# Fitting a minibinder to the helical surface of a cyclic nucleotide-binding domain

The site posed a problem of mixed chemistry: a binder had to cover a largely helical patch of methionines and aliphatic side chains while accommodating the acidic and basic residues around it. The target was a cyclic nucleotide-binding domain-containing protein from Alphaproteobacteria, and the starting design was a 67-residue minibinder.

Target sequence: MMNAIDMSVFARSAGTNVTFPAGATIFRQDDLPDNMYVVQSGTIEMIINGKVVDLCGPKEAFGFLSVIDGEPRTATARAREASEVSVIDPQRFRFMVSEIPHFAEYIMSAMAHRIRGMKEAI

Starting binder sequence: MSEKMRVLNQLEELMEQAPNMPLEDTLKKLKEIQQALKESGSDDKELLKFVRSFIATFEFLIEVNNQ

Predicted structure:
């Protein structure tokens, strides 16, 4: 059952909520990871080597794989429009994962999406 | 079909099935894919990092689930 993940509800109360104006950079490709993020409003672009490869809208998470594996950011995150995000530190992220039903399914779906993008780049 | 495409197809199929499998079984299959890729002599560093990221993710999910 993969139909009722609402990370935005948990993230709004658990994290620090921040706004970014259109064009603002949240983090850059190759930065060391610190936090993951959940979109509350607006649209975040994920950019690899100058190319927008994905969009994150409300209720979607970004930046969490780098928190998990400790590797540098694989993409730049930039606000396409004025956006509000919840900023979640690694300890709170771990807590959210334990509390949000079906979060593993969300991760698996997000990873499948990433694989499809890599296949199209060949 | 390239080896890279073959591995990406395996990963995609595995991720589609993973919600219906124990996390440990998925991790085992990811490690089998990693081992096969290493045995083939692949020097595709980006693909190897990608597979390692999947393994790290499932190790994390198993750890959290055991708390």
């Amino acid at each position: 059952m993969m139909n009722a993940i609402d990370m935005s509800v948990f993230a709004r109360s658990a994290g620090t909520n921040v706004t970014f104006p259109a064009g603002a950079t949240i983090f850059r490709q190759d930065d060391l990871p610190d936090n993951m993020y959940v979109v509350q409003s607006g649209t975040i672009e994920m950019i690899i080597n100058g190319k927008v490869v994905d969009l994150c809208g409300p209720k979607e998470a970004f930046g969490f794989l780098s928190v998990i594996d400790g590797e540098p950011r694989t993409a730049t995150a930039r606000a396409r429009e004025a956006s509000e995000v919840s900023v979640i530190d690694p300890q709170r992220f771990r807590f959210m994962v334990s509390e949000i039903p079906h979060f593993a399914e969300y991760i698996m779906s997000a990873m499948a999406h990433r694989i499809r993008g890599m296949k199209e780049a060949i | 079909m390239s080896e890279k495409m073959r591995v990406l197809n395996q990963l995609e199929e595995l991720m589609e099935q993973a919600p219906n499998m124990p996390l440990e079984d998925t991790l085992k299959k990811l490690k089998e894919i990693q081992q096969a890729l290493k045995e083939s002599g692949s020097d595709d560093k980006e693909l190897l990092k990608f597979v390692r990221s999947f393994i790290a993710t499932f190790e994390f999910l198993i750890e959290v689930n055991n708390q």

Every structure here, and every gain, loss or neutral effect, was estimated by computation rather than measured. The binder met the target mainly through its helices 1 and 3. Each variant was made from the template, meaning the best design up to that point.

## The charged borders

The first variant combined Glu12Asn with Glu63Pro, and computed binding went down. In binder helix 1, Glu12 had formed salt bridges with target Arg116 and Lys119, whereas the shorter, uncharged asparagine only grazed Ile115 and Lys119. In helix 3, proline gave up the salt bridge from Glu63 to target Arg94 and may also have strained the backbone. Either substitution could have caused the decline.

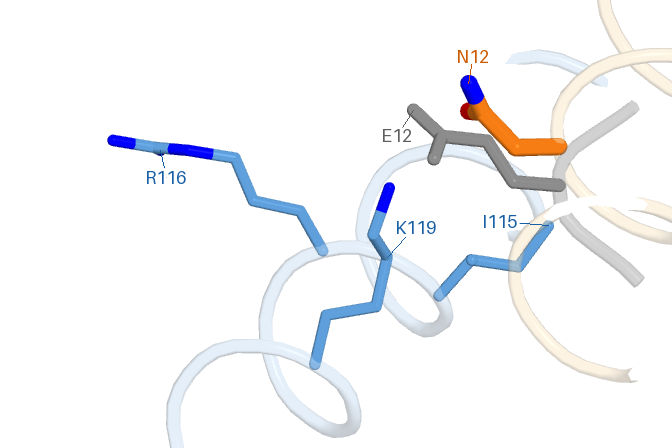
Glu12Asn beside target Ile115, Arg116 and Lys119, with the old side chain in gray, the new one in orange and target residues in blue. Only one of the repeated predictions is pictured each time, with dashes for its possible hydrogen bonds; some don't hold up in repeat predictions, and the text doesn't count them.

Glu12Ile together with Phe58Val was predicted to be deleterious. Isoleucine still lay against target Ile115, Arg116 and Lys119 but could not pair with the charges. Valine, smaller than the ring it replaced in helix 3, no longer reached target Met108 and Met111. Salt bridges and nonpolar contact were lost together, so their costs could not be separated.

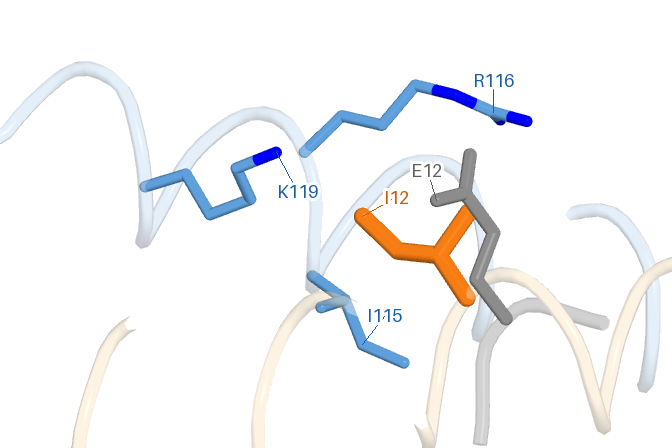
Glu12Ile with target Ile115, Arg116 and Lys119.

With Lys49Arg and Val64Ile, both in helix 3, the predicted effect was positive. Lys49 had no lasting partner, but arginine formed salt bridges with target Asp69 and Glu71 and hydrogen bonds to the backbone of Glu71 and Pro72. Its broad guanidinium group suited this cluster of oxygen atoms. Ile64 kept valine's contacts with target Val97 and Ser98 and added Arg94, while binder Arg52 gained a salt bridge to target Glu71. Both substitutions entered the template.

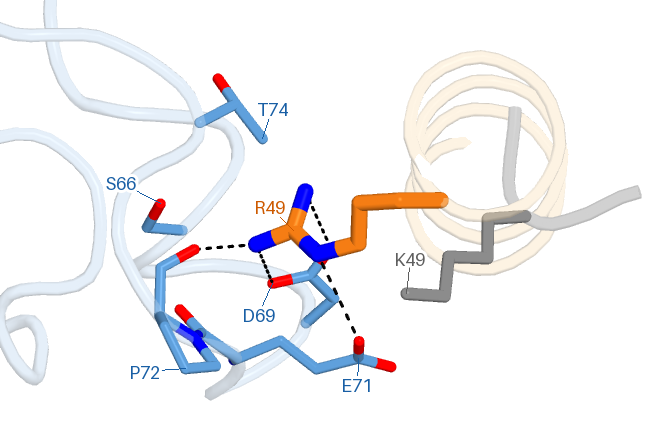
Lys49Arg among target Ser66, Asp69, Glu71, Pro72 and Thr74.

## The nonpolar patch and the neighboring loop

Leu61Phe, made alone, raised computed binding. From helix 3, leucine had touched only target Ala104, whereas the ring reached Val97, Ala104, Ile107 and Met108. Fuller coverage of this nonpolar patch probably outweighed the accompanying losses, which included the salt bridge between binder Glu63 and target Arg94. Phe61 was carried forward with Arg49 and Ile64.

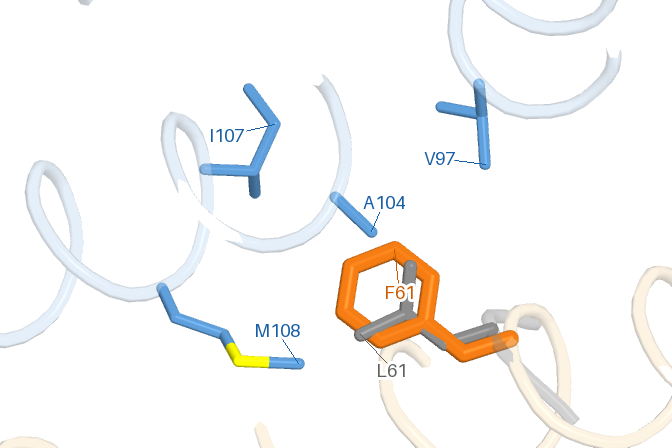
Leu61Phe with target Val97, Ala104, Ile107 and Met108.

The pair Leu11Ile and Arg49Lys was predicted to be neutral. Ile11 met target Ile115 as leucine had. Lys49 retained contact with target Thr74 but lost the salt bridges to Asp69 and Glu71, while binder Glu63 regained its pairing with target Arg94. The arginine network therefore seemed either dispensable here or offset by other changes, and the template was kept.

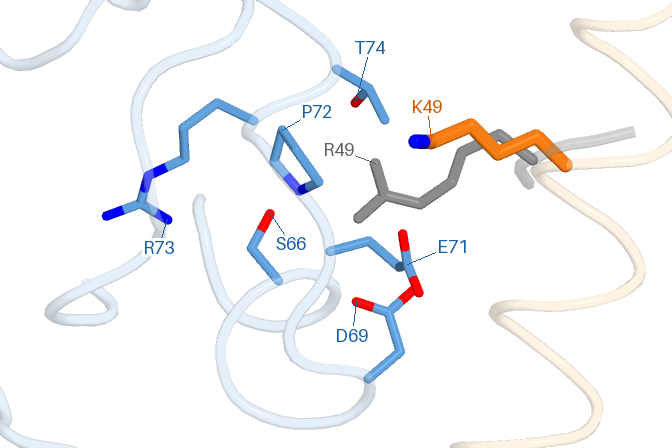
Arg49Lys near target Asp69, Glu71, Pro72 and Thr74.

When Glu16Val was combined with Thr57Val, computed binding fell sharply. In helix 1, the loss of Glu16 removed a salt bridge to target Arg116. In helix 3, Val57 touched target Ile68 and Met111 just as threonine had, although binder Phe54 lost contact with target Leu65. The broken charge pair was the more obvious cause, but this variant did not isolate it.

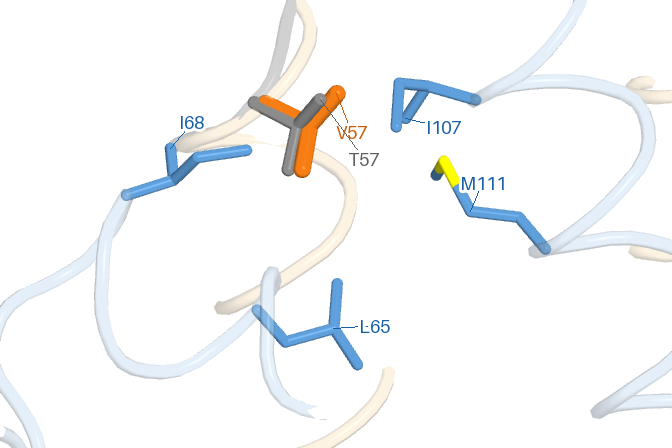
Thr57Val with target Leu65, Ile68, Ile107 and Met111.

A variant carrying Phe54Tyr and Asn65Glu was about as likely to bind as the template, by the model. Tyrosine preserved the ring's contacts with target Leu65, Met111 and Ile115 and added a hydrogen bond to the Met111 backbone. That bond may only have repaid the cost of taking a hydroxyl out of water. Binder position 65 made no consistent contact with either side chain.

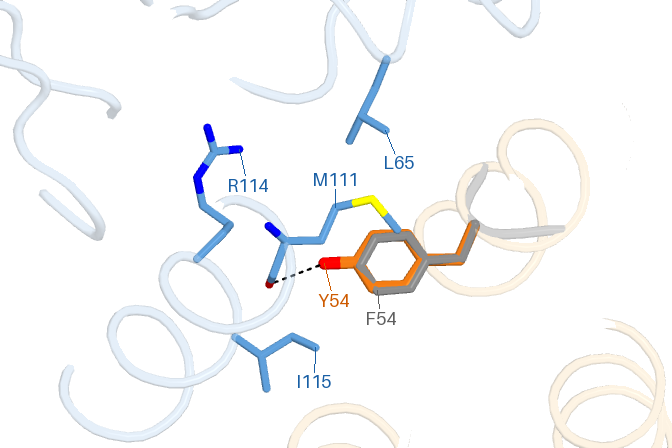
Phe54Tyr with target Leu65, Met111, Arg114 and Ile115.

Asn9Trp with Arg49Leu left computed binding essentially unchanged. Tryptophan rested against target Lys119 in place of asparagine's hydrogen bond, and leucine kept none of arginine's contacts around the acidic loop. Unless tryptophan compensated, Arg49 contributed less to this template than its many interactions suggested.

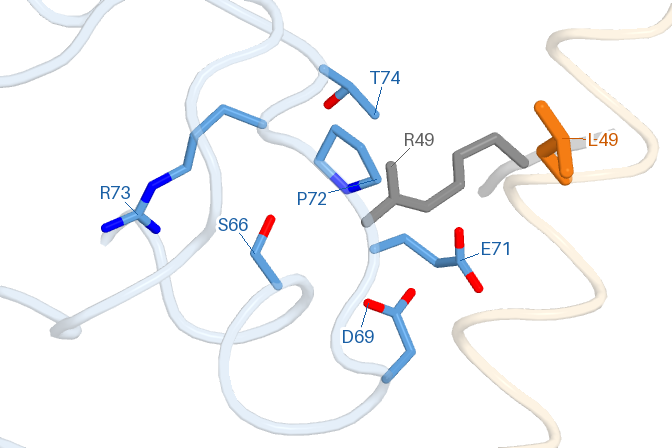
Arg49Leu near target Asp69, Glu71, Pro72 and Thr74.

## Around the central methionines

For Pro19Lys plus Thr57Ile, the predicted effect was strongly negative. In the binder loop, proline had lain against target Glu105 and Met108, and lysine instead made a hydrogen bond to Ser109. Ile57 added target Leu65 and Ile107 to its neighbors, but binder Phe54 lost target Leu65 and binder Phe58 lost target Met111. The bulkier residue may have displaced these rings, though removing a loop-stiffening proline could also have mattered.

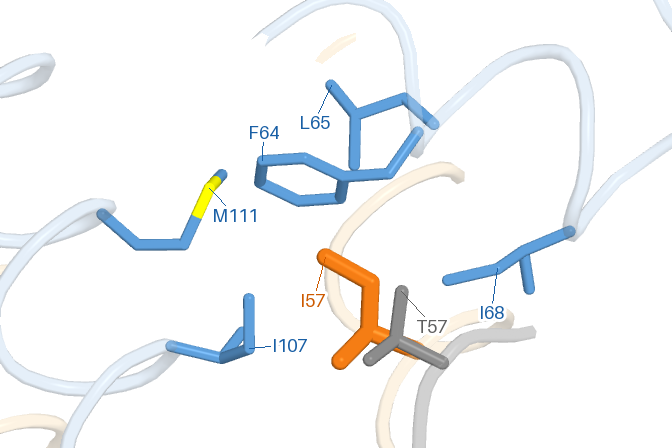
Thr57Ile among target Phe64, Leu65, Ile68, Ile107 and Met111.

Thr57Val on its own was predicted to be deleterious. Valine has nearly the shape of threonine and still touched target Ile68 and Met111, so its own contacts did not explain the result. Binder Phe50 and Phe54 both lost target Leu65, suggesting that the threonine hydroxyl helped set the local geometry. The steeper fall when Glu16Val was also present implied that binder Glu16 contributed too.

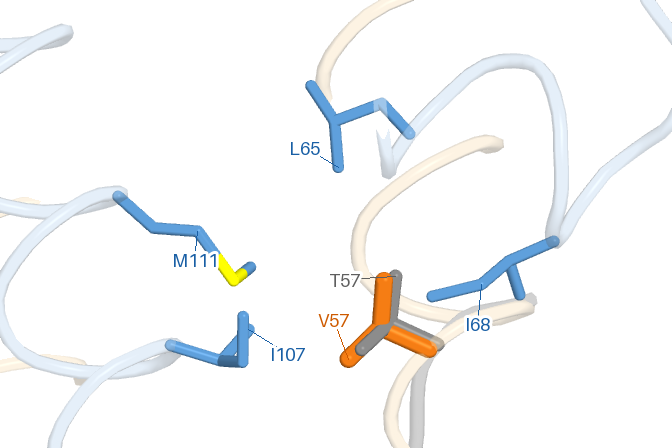
Thr57Val beside target Leu65, Ile68, Ile107 and Met111.

Met5Glu and Phe61Leu together made the design less likely to bind, by the model. Met5 had leaned on target Lys119 and Ile122, while glutamate only brushed Ile122. Leu61 again reached just target Ala104, giving up Val97, Ile107 and Met108. Because this reversed an earlier single-substitution gain, position 61 was the likelier cause.

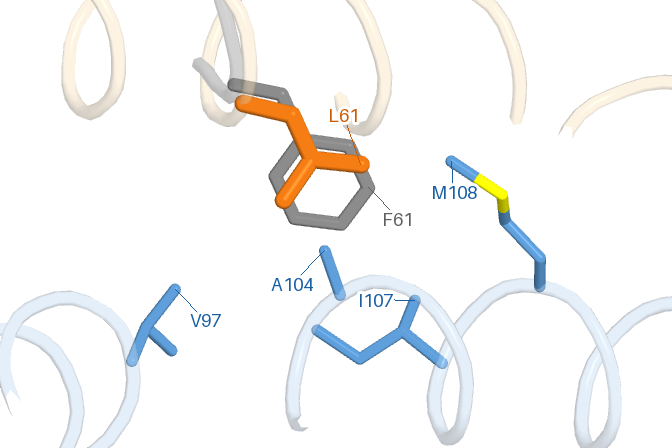
Phe61Leu with target Val97, Ala104, Ile107 and Met108.

Phe54Asn was paired with Phe58Met, and computed binding dropped. Asn54 kept target Met111 but lost Leu65 and Ile115, and Met58 kept target Met108 but lost Met111. A small polar amide and a flexible chain apparently covered this hydrophobic surface less well than the two rings, although the share of each was unresolved.

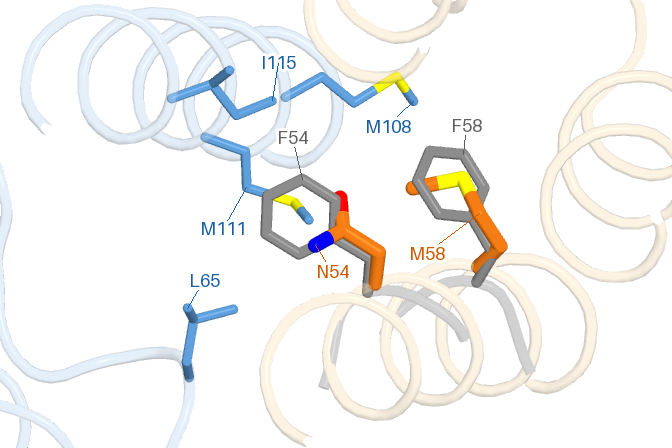
Phe54Asn and Phe58Met with target Leu65, Met108, Met111 and Ile115.

Met15Ile had a neutral predicted effect. From helix 1, isoleucine maintained the contacts with target Met111, Ala112 and Ile115 and also reached Met108. Either nonpolar side chain seemed adequate, and the template kept methionine.

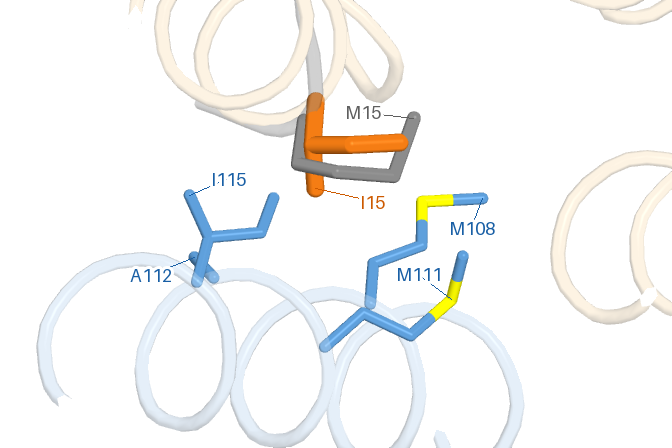
Met15Ile with target Met108, Met111, Ala112 and Ile115.

## The periphery of the interface

After Gln17Lys, computed binding stayed about level. Neither side chain engaged the target consistently from this helix 1 position, which probably explained why the added charge mattered so little.

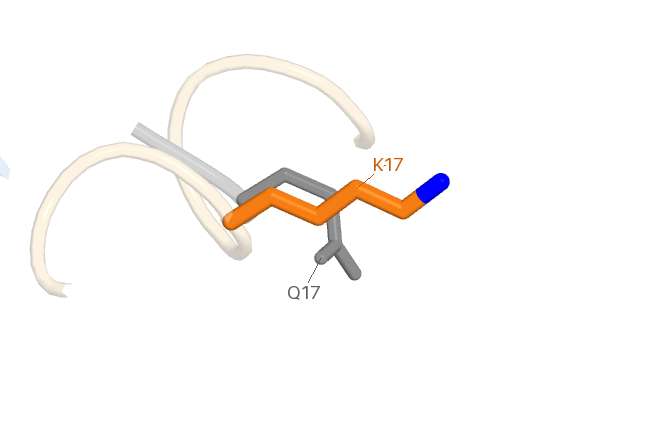
Gln17Lys, with no target residue close enough to be drawn.

Met5Ile was predicted to be neutral. Near the start of helix 1, isoleucine held on to target Ile122 but not Lys119, so methionine's longer reach appeared unnecessary.

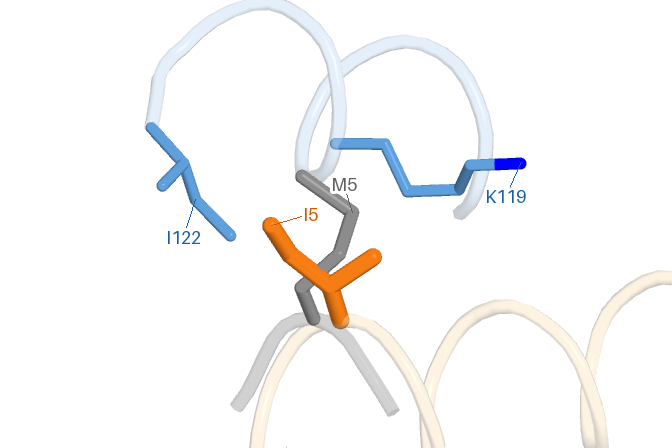
Met5Ile with target Lys119 and Ile122.

Met5Glu alone made binding neither more nor less likely, by the model. Glutamate also touched target Ile122 and lost Lys119. Tolerance of a charge here strengthened the inference that Phe61Leu had driven the decline when the two were combined.

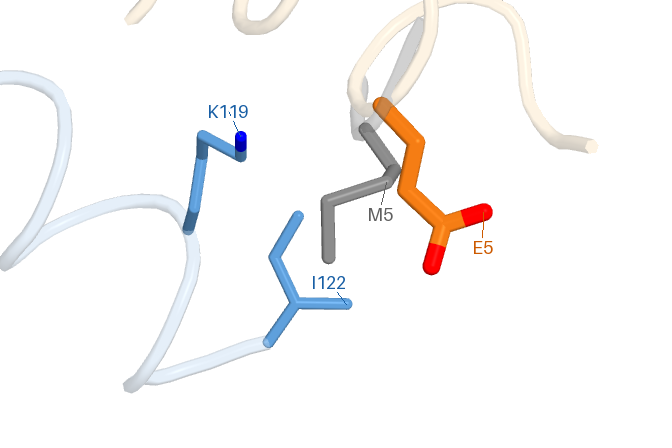
Met5Glu with target Lys119 and Ile122.

Ile64Val, a return to the starting residue, produced no appreciable change in computed binding. Both side chains sat against target Val97 and Ser98. This might have pointed to Arg49 as the source of their joint gain, but variants replacing Arg49 had also been neutral. All those comparisons came after Phe61 was introduced, so the credit remained unassigned.

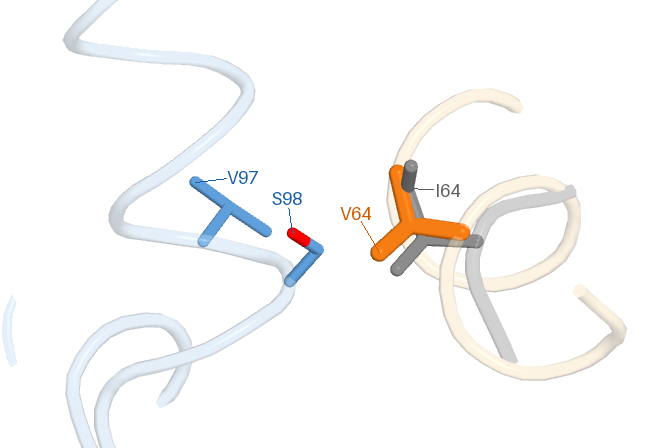
Ile64Val with target Val97 and Ser98.

## The interface as a whole

The best design carried Lys49Arg, Leu61Phe and Val64Ile. Its computed binding was far above that of the starting design, and its interface was predicted with confidence.

Final binder sequence: MSEKMRVLNQLEELMEQAPNMPLEDTLKKLKEIQQALKESGSDDKELLRFVRSFIATFEFFIEINNQ

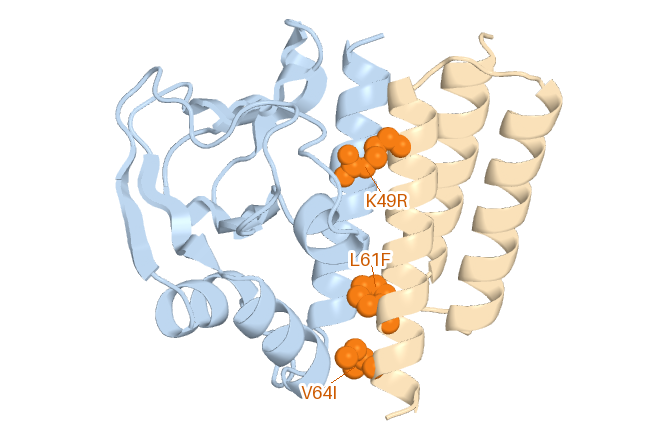
The final complex, with the target in pale blue, the binder in pale orange and the side chains that differ from the start as orange spheres.

The predictions favored large aromatic side chains along binder helix 3, covering the target's nonpolar center. The clearest case was Phe61, which spanned target Val97, Ala104, Ile107 and Met108. Combined substitutions also supported phenylalanine at binder position 58 and phenylalanine or tyrosine at 54. Between these rings, position 57 did best as threonine. On helix 1, nonpolar residues at 8, 11 and 15 covered target Ile115.

At the borders, the model favored keeping binder Glu12 and Glu16 opposite the basic patch of target Arg116 and Lys119, although neither was changed alone. Binder Arg49 complemented target Asp69 and Glu71 but appeared replaceable, and binder positions 5, 9, 17, 64 and 65 tolerated the alternatives tried. The changes to avoid, by these predictions, were shrinking the aromatic side chains, removing the charges at 12 and 16, and putting valine or isoleucine at 57. Introducing proline into helix 3 or removing binder Pro19 also warranted caution, since each appeared only in a pair predicted to be deleterious.